Designing an antibody against a bacterial acylphosphatase

A glutamate projects from a helix of bacterial acylphosphatase, with a small alanine one turn away and a leucine beside it. This mixture of charge and nonpolar surface is the site addressed here by an antibody Fv.

Target sequence: MTERQRRYFLVAGRVQGVGFRYFTRATACELGLGGFVRNRPDGLVEIEVEGEVVAMGEFEKAVRKGPPGARVETFTTEPRPLAASSPREFTIAV

Starting antibody: VH: EVQLQQSGADLVKPGASVKLSCTASGFNFIDEFMHWVKQRPEQGLEWIGRIFPMFGQTKYDPKFQGKATITTDTSSNTAYLQLSSLTSEDTAVYYCASQDLRYIPALDYWGQGTSVTVSS VL: DIQMTQSPASLSASVGETVTITCRASGNINGNLAWYQQKQGKSPQLLVYSADRLADGVPSRFSGSGSGTQYSLKINSLQPEDFGSYYCQHQLLGRITFGGGTKLEIK

All structures and binding effects described here are computed, and none has been tested experimentally. H: and L: mark antibody heavy and light chain residues, numbered sequentially along each chain; residues without a prefix belong to the target.

The glutamate, E30, initially forms salt bridges with H:R50 and H:K59. Nearby, H:F33 and H:F52 lie against A26, while H:D31 pairs with R25 and L:D52 with R88. Each design is built on and compared with the current lead, which begins as the starting antibody.

The first design is L:N32Q/L:Q91F. L:N32 in CDR-L1 grazes G32, and L:Q91 in CDR-L3 rests against E30. Predicted binding is essentially unchanged, and the lead stays. L:Q32 still only grazes G32, and L:F91 makes no lasting contact. H:L101 gains contact with R25, which may offset the loss.

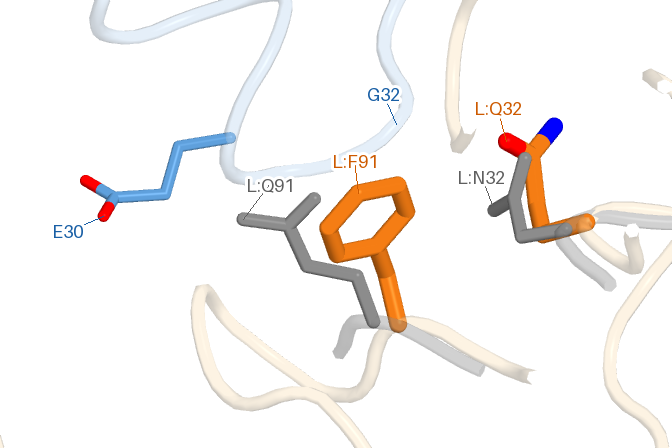
L:Q91F and L:N32Q near E30 and G32, with old side chains gray, new ones orange and target residues blue. Throughout, dashed lines are the polar contacts of just the one model drawn; a bond that most other predictions lack is treated as absent in the text.

L:N28Y/L:Q91R changes the same glutamine, along with a CDR-L1 asparagine touching T2. Predicted affinity increases, making this the current lead. L:Y28 covers both M1 and T2, while L:R91 lies against E30 and hydrogen bonds to its backbone. A broad ring and a long, positively charged donor both suit their surroundings, so either could be responsible.

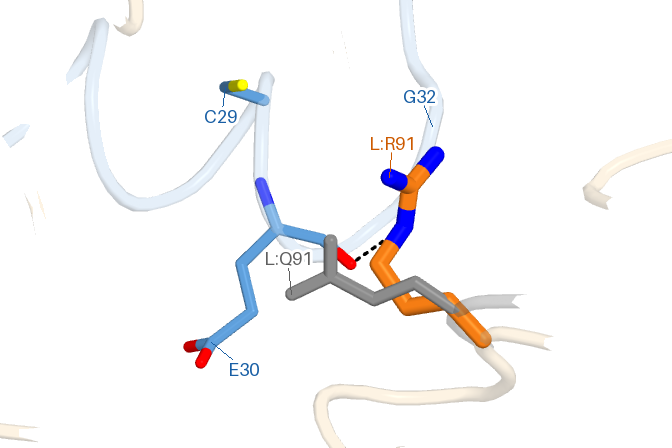
L:Q91R beside C29, E30 and G32.

In L:N30S/L:R53Y/L:L93F, the original asparagine brushes R4 and E52, the CDR-L2 arginine sits near the like-charged R88, and the CDR-L3 leucine fits against L31, V54 and A55. Predicted binding is reduced. L:S30 hydrogen bonds to E52, L:Y53 to R88, and L:F93 keeps the leucine's partners. However, L:R91 no longer rests on E30, perhaps displaced by the bulkier ring nearby.

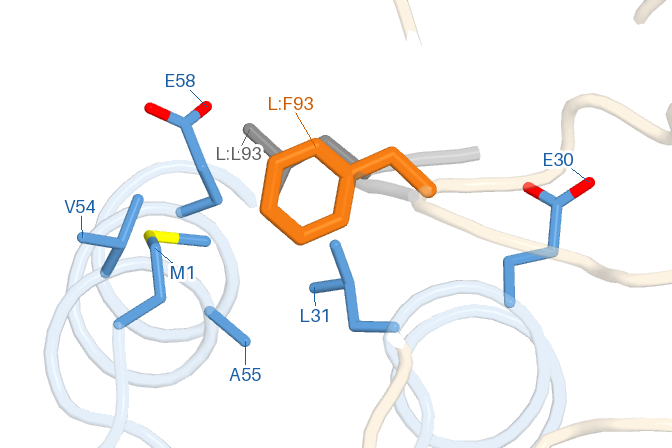
L:L93F among L31, V54, A55 and E58.

H:R50Y/L:G94N replaces a CDR-H2 arginine paired with E30 and a CDR-L3 glycine that skims the same residue. Predicted affinity falls sharply, and no reliable binding pose emerges. Losing the salt bridge is a plausible cause, although the asparagine may contribute.

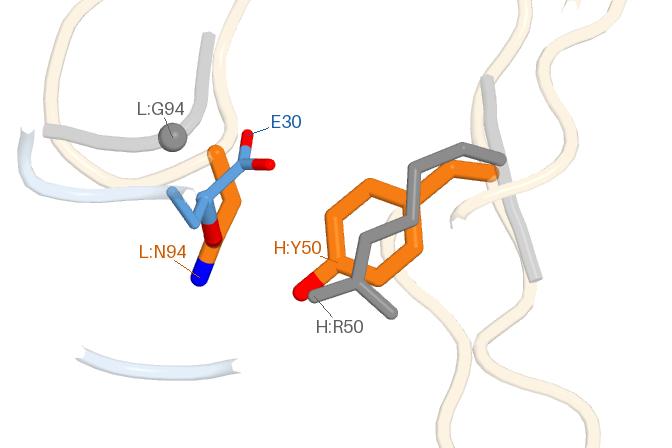
H:R50Y and L:G94N around E30.

H:F33H/L:L93I alters the CDR-H1 ring lying over A26 and E30, and the leucine against L31, V54 and A55. This design is predicted to bind far more weakly, and its placement is too uncertain to assign contacts. Histidine is more polar than phenylalanine and isoleucine branches earlier than leucine, so both may disturb nonpolar packing.

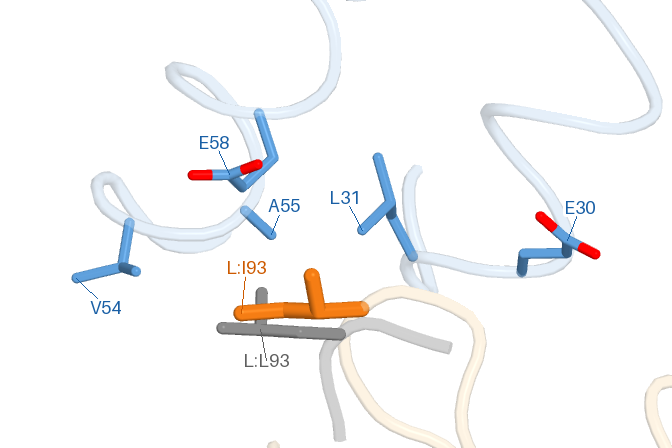
L:L93I near L31, V54, A55 and E58.

Next comes H:Q99W/L:Y28T. H:Q99 in CDR-H3 just reaches C29, and L:Y28 covers M1 and T2. Predicted affinity is lower. Neither replacement holds a target contact, and L:R91 loses its packing against E30. Threonine is probably too short to cover the target's N-terminus.

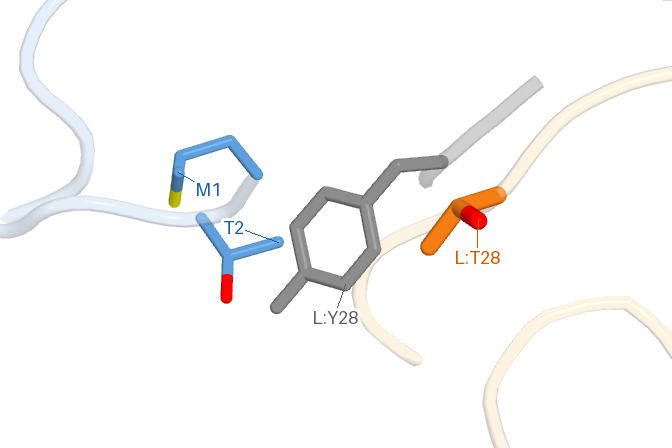
L:Y28T beside M1 and T2.

L:R91K/L:L93I exchanges the arginine bonded to the E30 backbone and, again, the leucine spanning L31, V54 and A55. Predicted affinity decreases. L:K91 still touches E30 and bonds to the C29 backbone, but L:I93 reaches only L31, suggesting that shape matters at position 93. A pose survives here with isoleucine, which hints that H:F33H contributed to the earlier collapse.

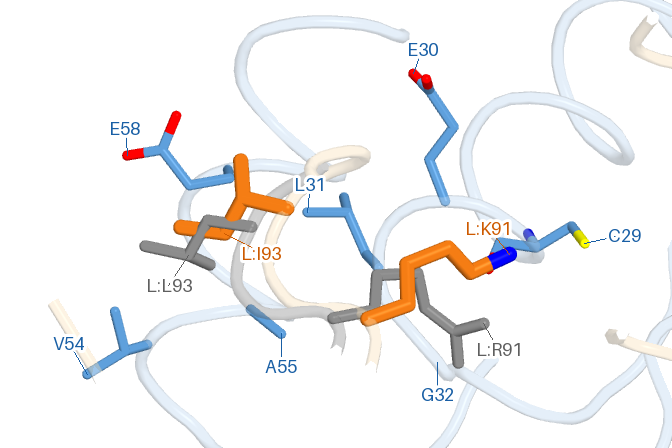
L:L93I and L:R91K with C29, E30, L31, V54 and A55.

H:K59S/L:G94A changes the CDR-H2 lysine paired with E30 and the glycine at that glutamate's edge. Predicted binding is greatly reduced, with no dependable pose. Serine cannot supply the charge, and alanine may constrain the loop, but their effects cannot be separated.

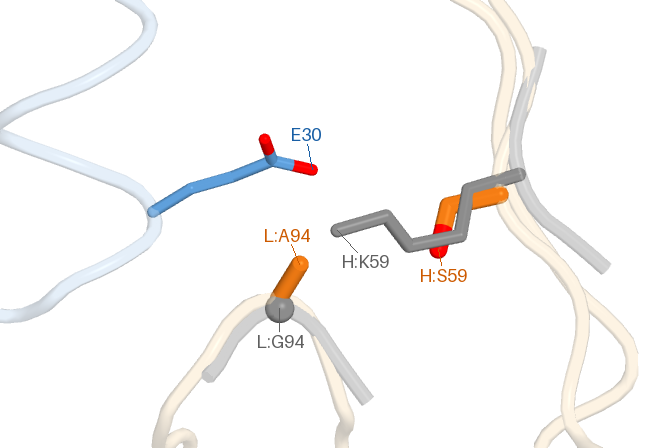
L:G94A and H:K59S around E30.

L:Y28I/L:L93V places β-branched residues where tyrosine covers M1 and T2 and leucine meets L31, V54 and A55. Predicted affinity is much lower. L:I28 retains only M1, L:V93 only L31, and the H:K59 salt bridge disappears. Both replacements appear to lack the reach of the originals.

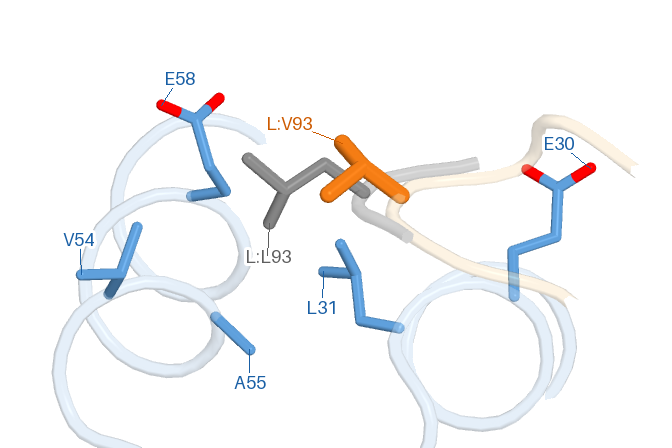
L:L93V near L31, V54 and A55.

L:Y28T/L:G94S pairs a change to the ring over M1 and T2 with one to the glycine bordering E30. The design is predicted to bind more weakly. L:S94 touches and hydrogen bonds to E30, but H:K59 loses its bridge and L:T28 again contacts nothing steadily. The new bond apparently does not repay these losses.

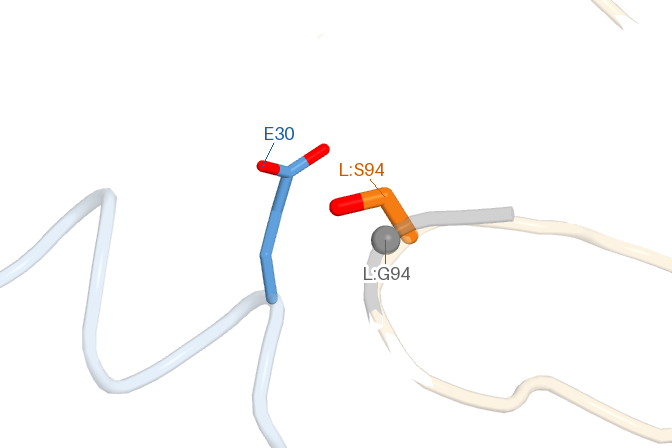
L:G94S beside E30.

In H:F52Y/H:I104R/L:L92K, the CDR-H2 phenylalanine rests on A26, while the other two residues, in CDR-H3 and CDR-L3, have no lasting target contact. Predicted binding is improved, and all three mutations enter the current lead. H:Y52 stays on A26, and neither new basic residue engages the target steadily. The contacts leave the gain unexplained.

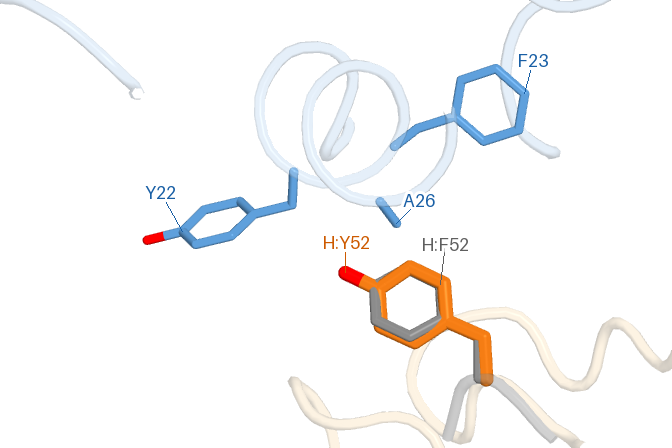
H:F52Y near Y22, F23 and A26.

L:N32Q/L:G94Y starts from this lead, in which L:N32 has no stable contact and L:G94 forms a backbone hydrogen bond with E30. The result is predicted to bind more tightly and becomes the current lead. L:Q32 settles against G32, and L:Y94 lies across E30 and L31. The ring may add surface that the smaller replacements could not, though the glutamine may share the credit. The H:K59 bridge is lost, so it is not indispensable in this setting.

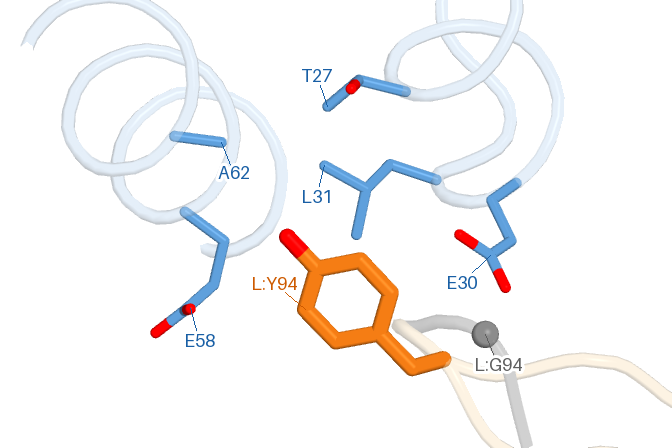
L:G94Y with T27, E30, L31, E58 and A62.

H:F55Y/H:P105F modifies a CDR-H2 ring nestled among G19, F23, P67 and P68, and a CDR-H3 proline grazing C29. Predicted affinity decreases steeply. H:Y55 loses G19, H:F105 finds no steady partner, and the H:D31 bridge to R25 breaks. New contacts from H:L101 to R25 and from H:R104 to L33 and E89 do not compensate. The hydroxyl may fit poorly, or removing proline may reshape the loop.

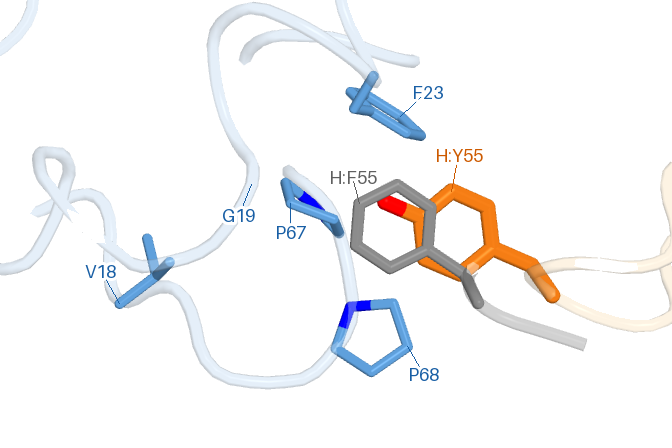
H:F55Y among G19, F23, P67 and P68.

H:F55M/L:R53Y changes that same ring and the arginine lying against R88. Predicted affinity is far lower. L:Y53 again packs against and hydrogen bonds to R88, but H:M55 keeps only G19. A flexible chain probably cannot replace a flat ring against F23 and the prolines.

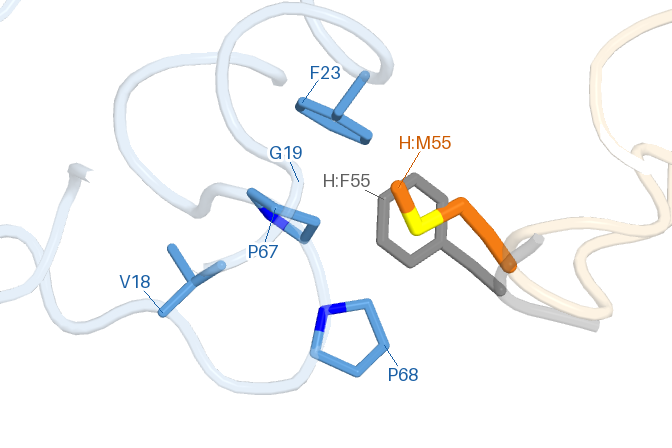
H:F55M near G19, F23, P67 and P68.

H:F33I/L:N30F replaces the phenylalanine over A26 and E30 and an asparagine now brushing G32. Predicted binding is strongly reduced. H:I33 retains only E30, and H:D31 loses both Y22 and R25. Although L:F30 reaches R4, and H:R50 and H:Y52 gain contact with E30, the heavy chain seems less well seated along the helix.

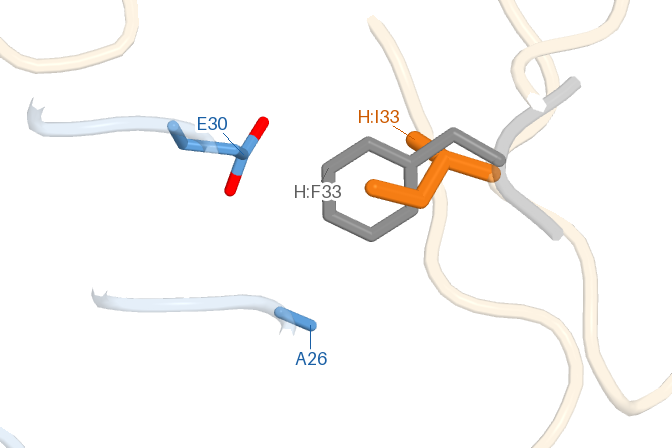
H:F33I beside A26 and E30.

H:F33V/L:Q32L revisits that phenylalanine together with the glutamine against G32. This design is predicted to bind much more weakly. L:L32 keeps G32, H:Y52 bonds to E30 and L:Y28 regains T2, but H:V33 has no steady contact and the H:D31 bridge breaks again. The repeated pattern suggests that the ring at position 33 helps position CDR-H1.

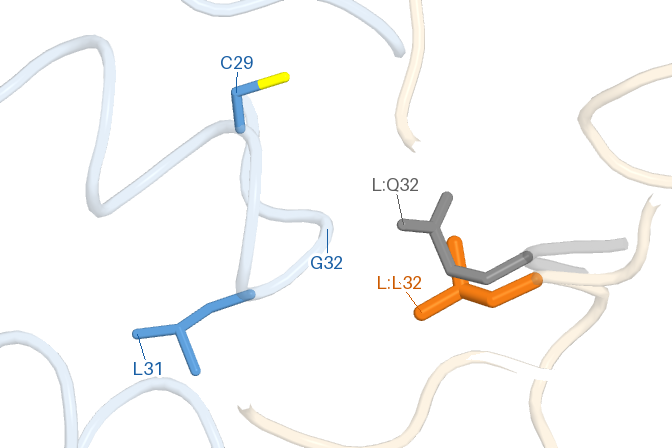
L:Q32L near C29, L31 and G32.

H:R102K/L:N30D involves a CDR-H3 arginine that skims R25, E89 and F90, and the asparagine near G32. Predicted affinity is about the same, so the lead is kept. H:K102 brushes R25 and F90, L:D30 forms a salt bridge with R4, and L:Y28 touches T2. An exposed ion pair may gain little over contact with water.

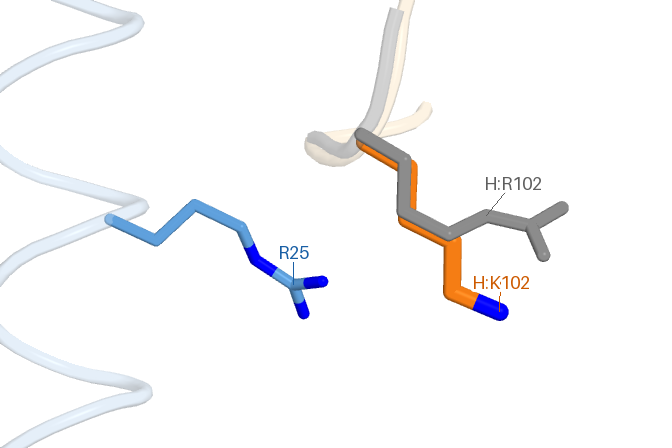
H:R102K beside R25.

H:F55L/H:L101I alters the ring among G19, F23, P67 and P68, and a CDR-H3 leucine on A26. Predicted affinity drops markedly. H:L55 holds only F23, and L:D52 loses its bridge to R88, although H:I101 adds C29 and H:Q57 meets F23. Incomplete coverage of the phenylalanine's patch is again a likely cause.

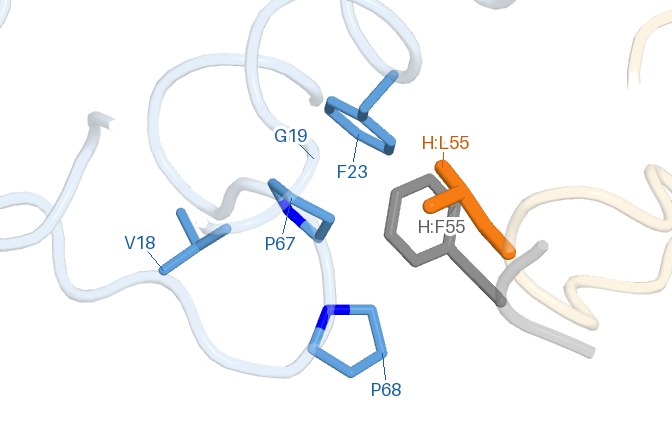
H:F55L among G19, F23, P67 and P68.

The best design overall carries H:F52Y/H:I104R and L:N28Y/L:N32Q/L:Q91R/L:L92K/L:G94Y. Its predicted affinity is far higher than that of the starting antibody, and its interface is modeled with confidence.

Final antibody: VH: EVQLQQSGADLVKPGASVKLSCTASGFNFIDEFMHWVKQRPEQGLEWIGRIYPMFGQTKYDPKFQGKATITTDTSSNTAYLQLSSLTSEDTAVYYCASQDLRYRPALDYWGQGTSVTVSS VL: DIQMTQSPASLSASVGETVTITCRASGYINGQLAWYQQKQGKSPQLLVYSADRLADGVPSRFSGSGSGTQYSLKINSLQPEDFGSYYCQHRKLYRITFGGGTKLEIK

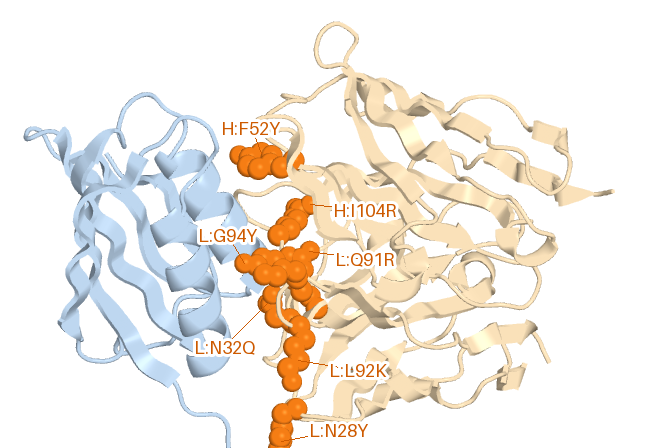
The final complex, with the target pale blue, the antibody pale orange and side chains that differ from the start as orange spheres.

The predictions favor a binder that surrounds E30 with both charge and packing: arginine at H:50 for the salt bridge, arginine at L:91 against E30 and the neighboring backbone, and tyrosine at L:94 across E30 and L31. They favor aromatic rings over A26, with phenylalanine at H:33 and tyrosine at H:52, and phenylalanine at H:55 for the patch formed by G19, F23, P67 and P68. Leucine at L:93 spans L31, V54, A55 and E58, while aspartates at H:31 and L:52 pair with R25 and R88. At the edges, glutamine at L:32 meets G32, and tyrosine at L:28 fares better than β-branched residues, although its contact does not hold steady in the final model.

Because mutations come in groups, these preferences are inferences. The predictions argue against removing the charge at H:50, shrinking the rings at H:33 and H:55 or making them more polar, and placing β-branched residues at L:93. They also give little reason to trade well-fitted nonpolar contacts for an extra hydrogen bond or a salt bridge at the rim.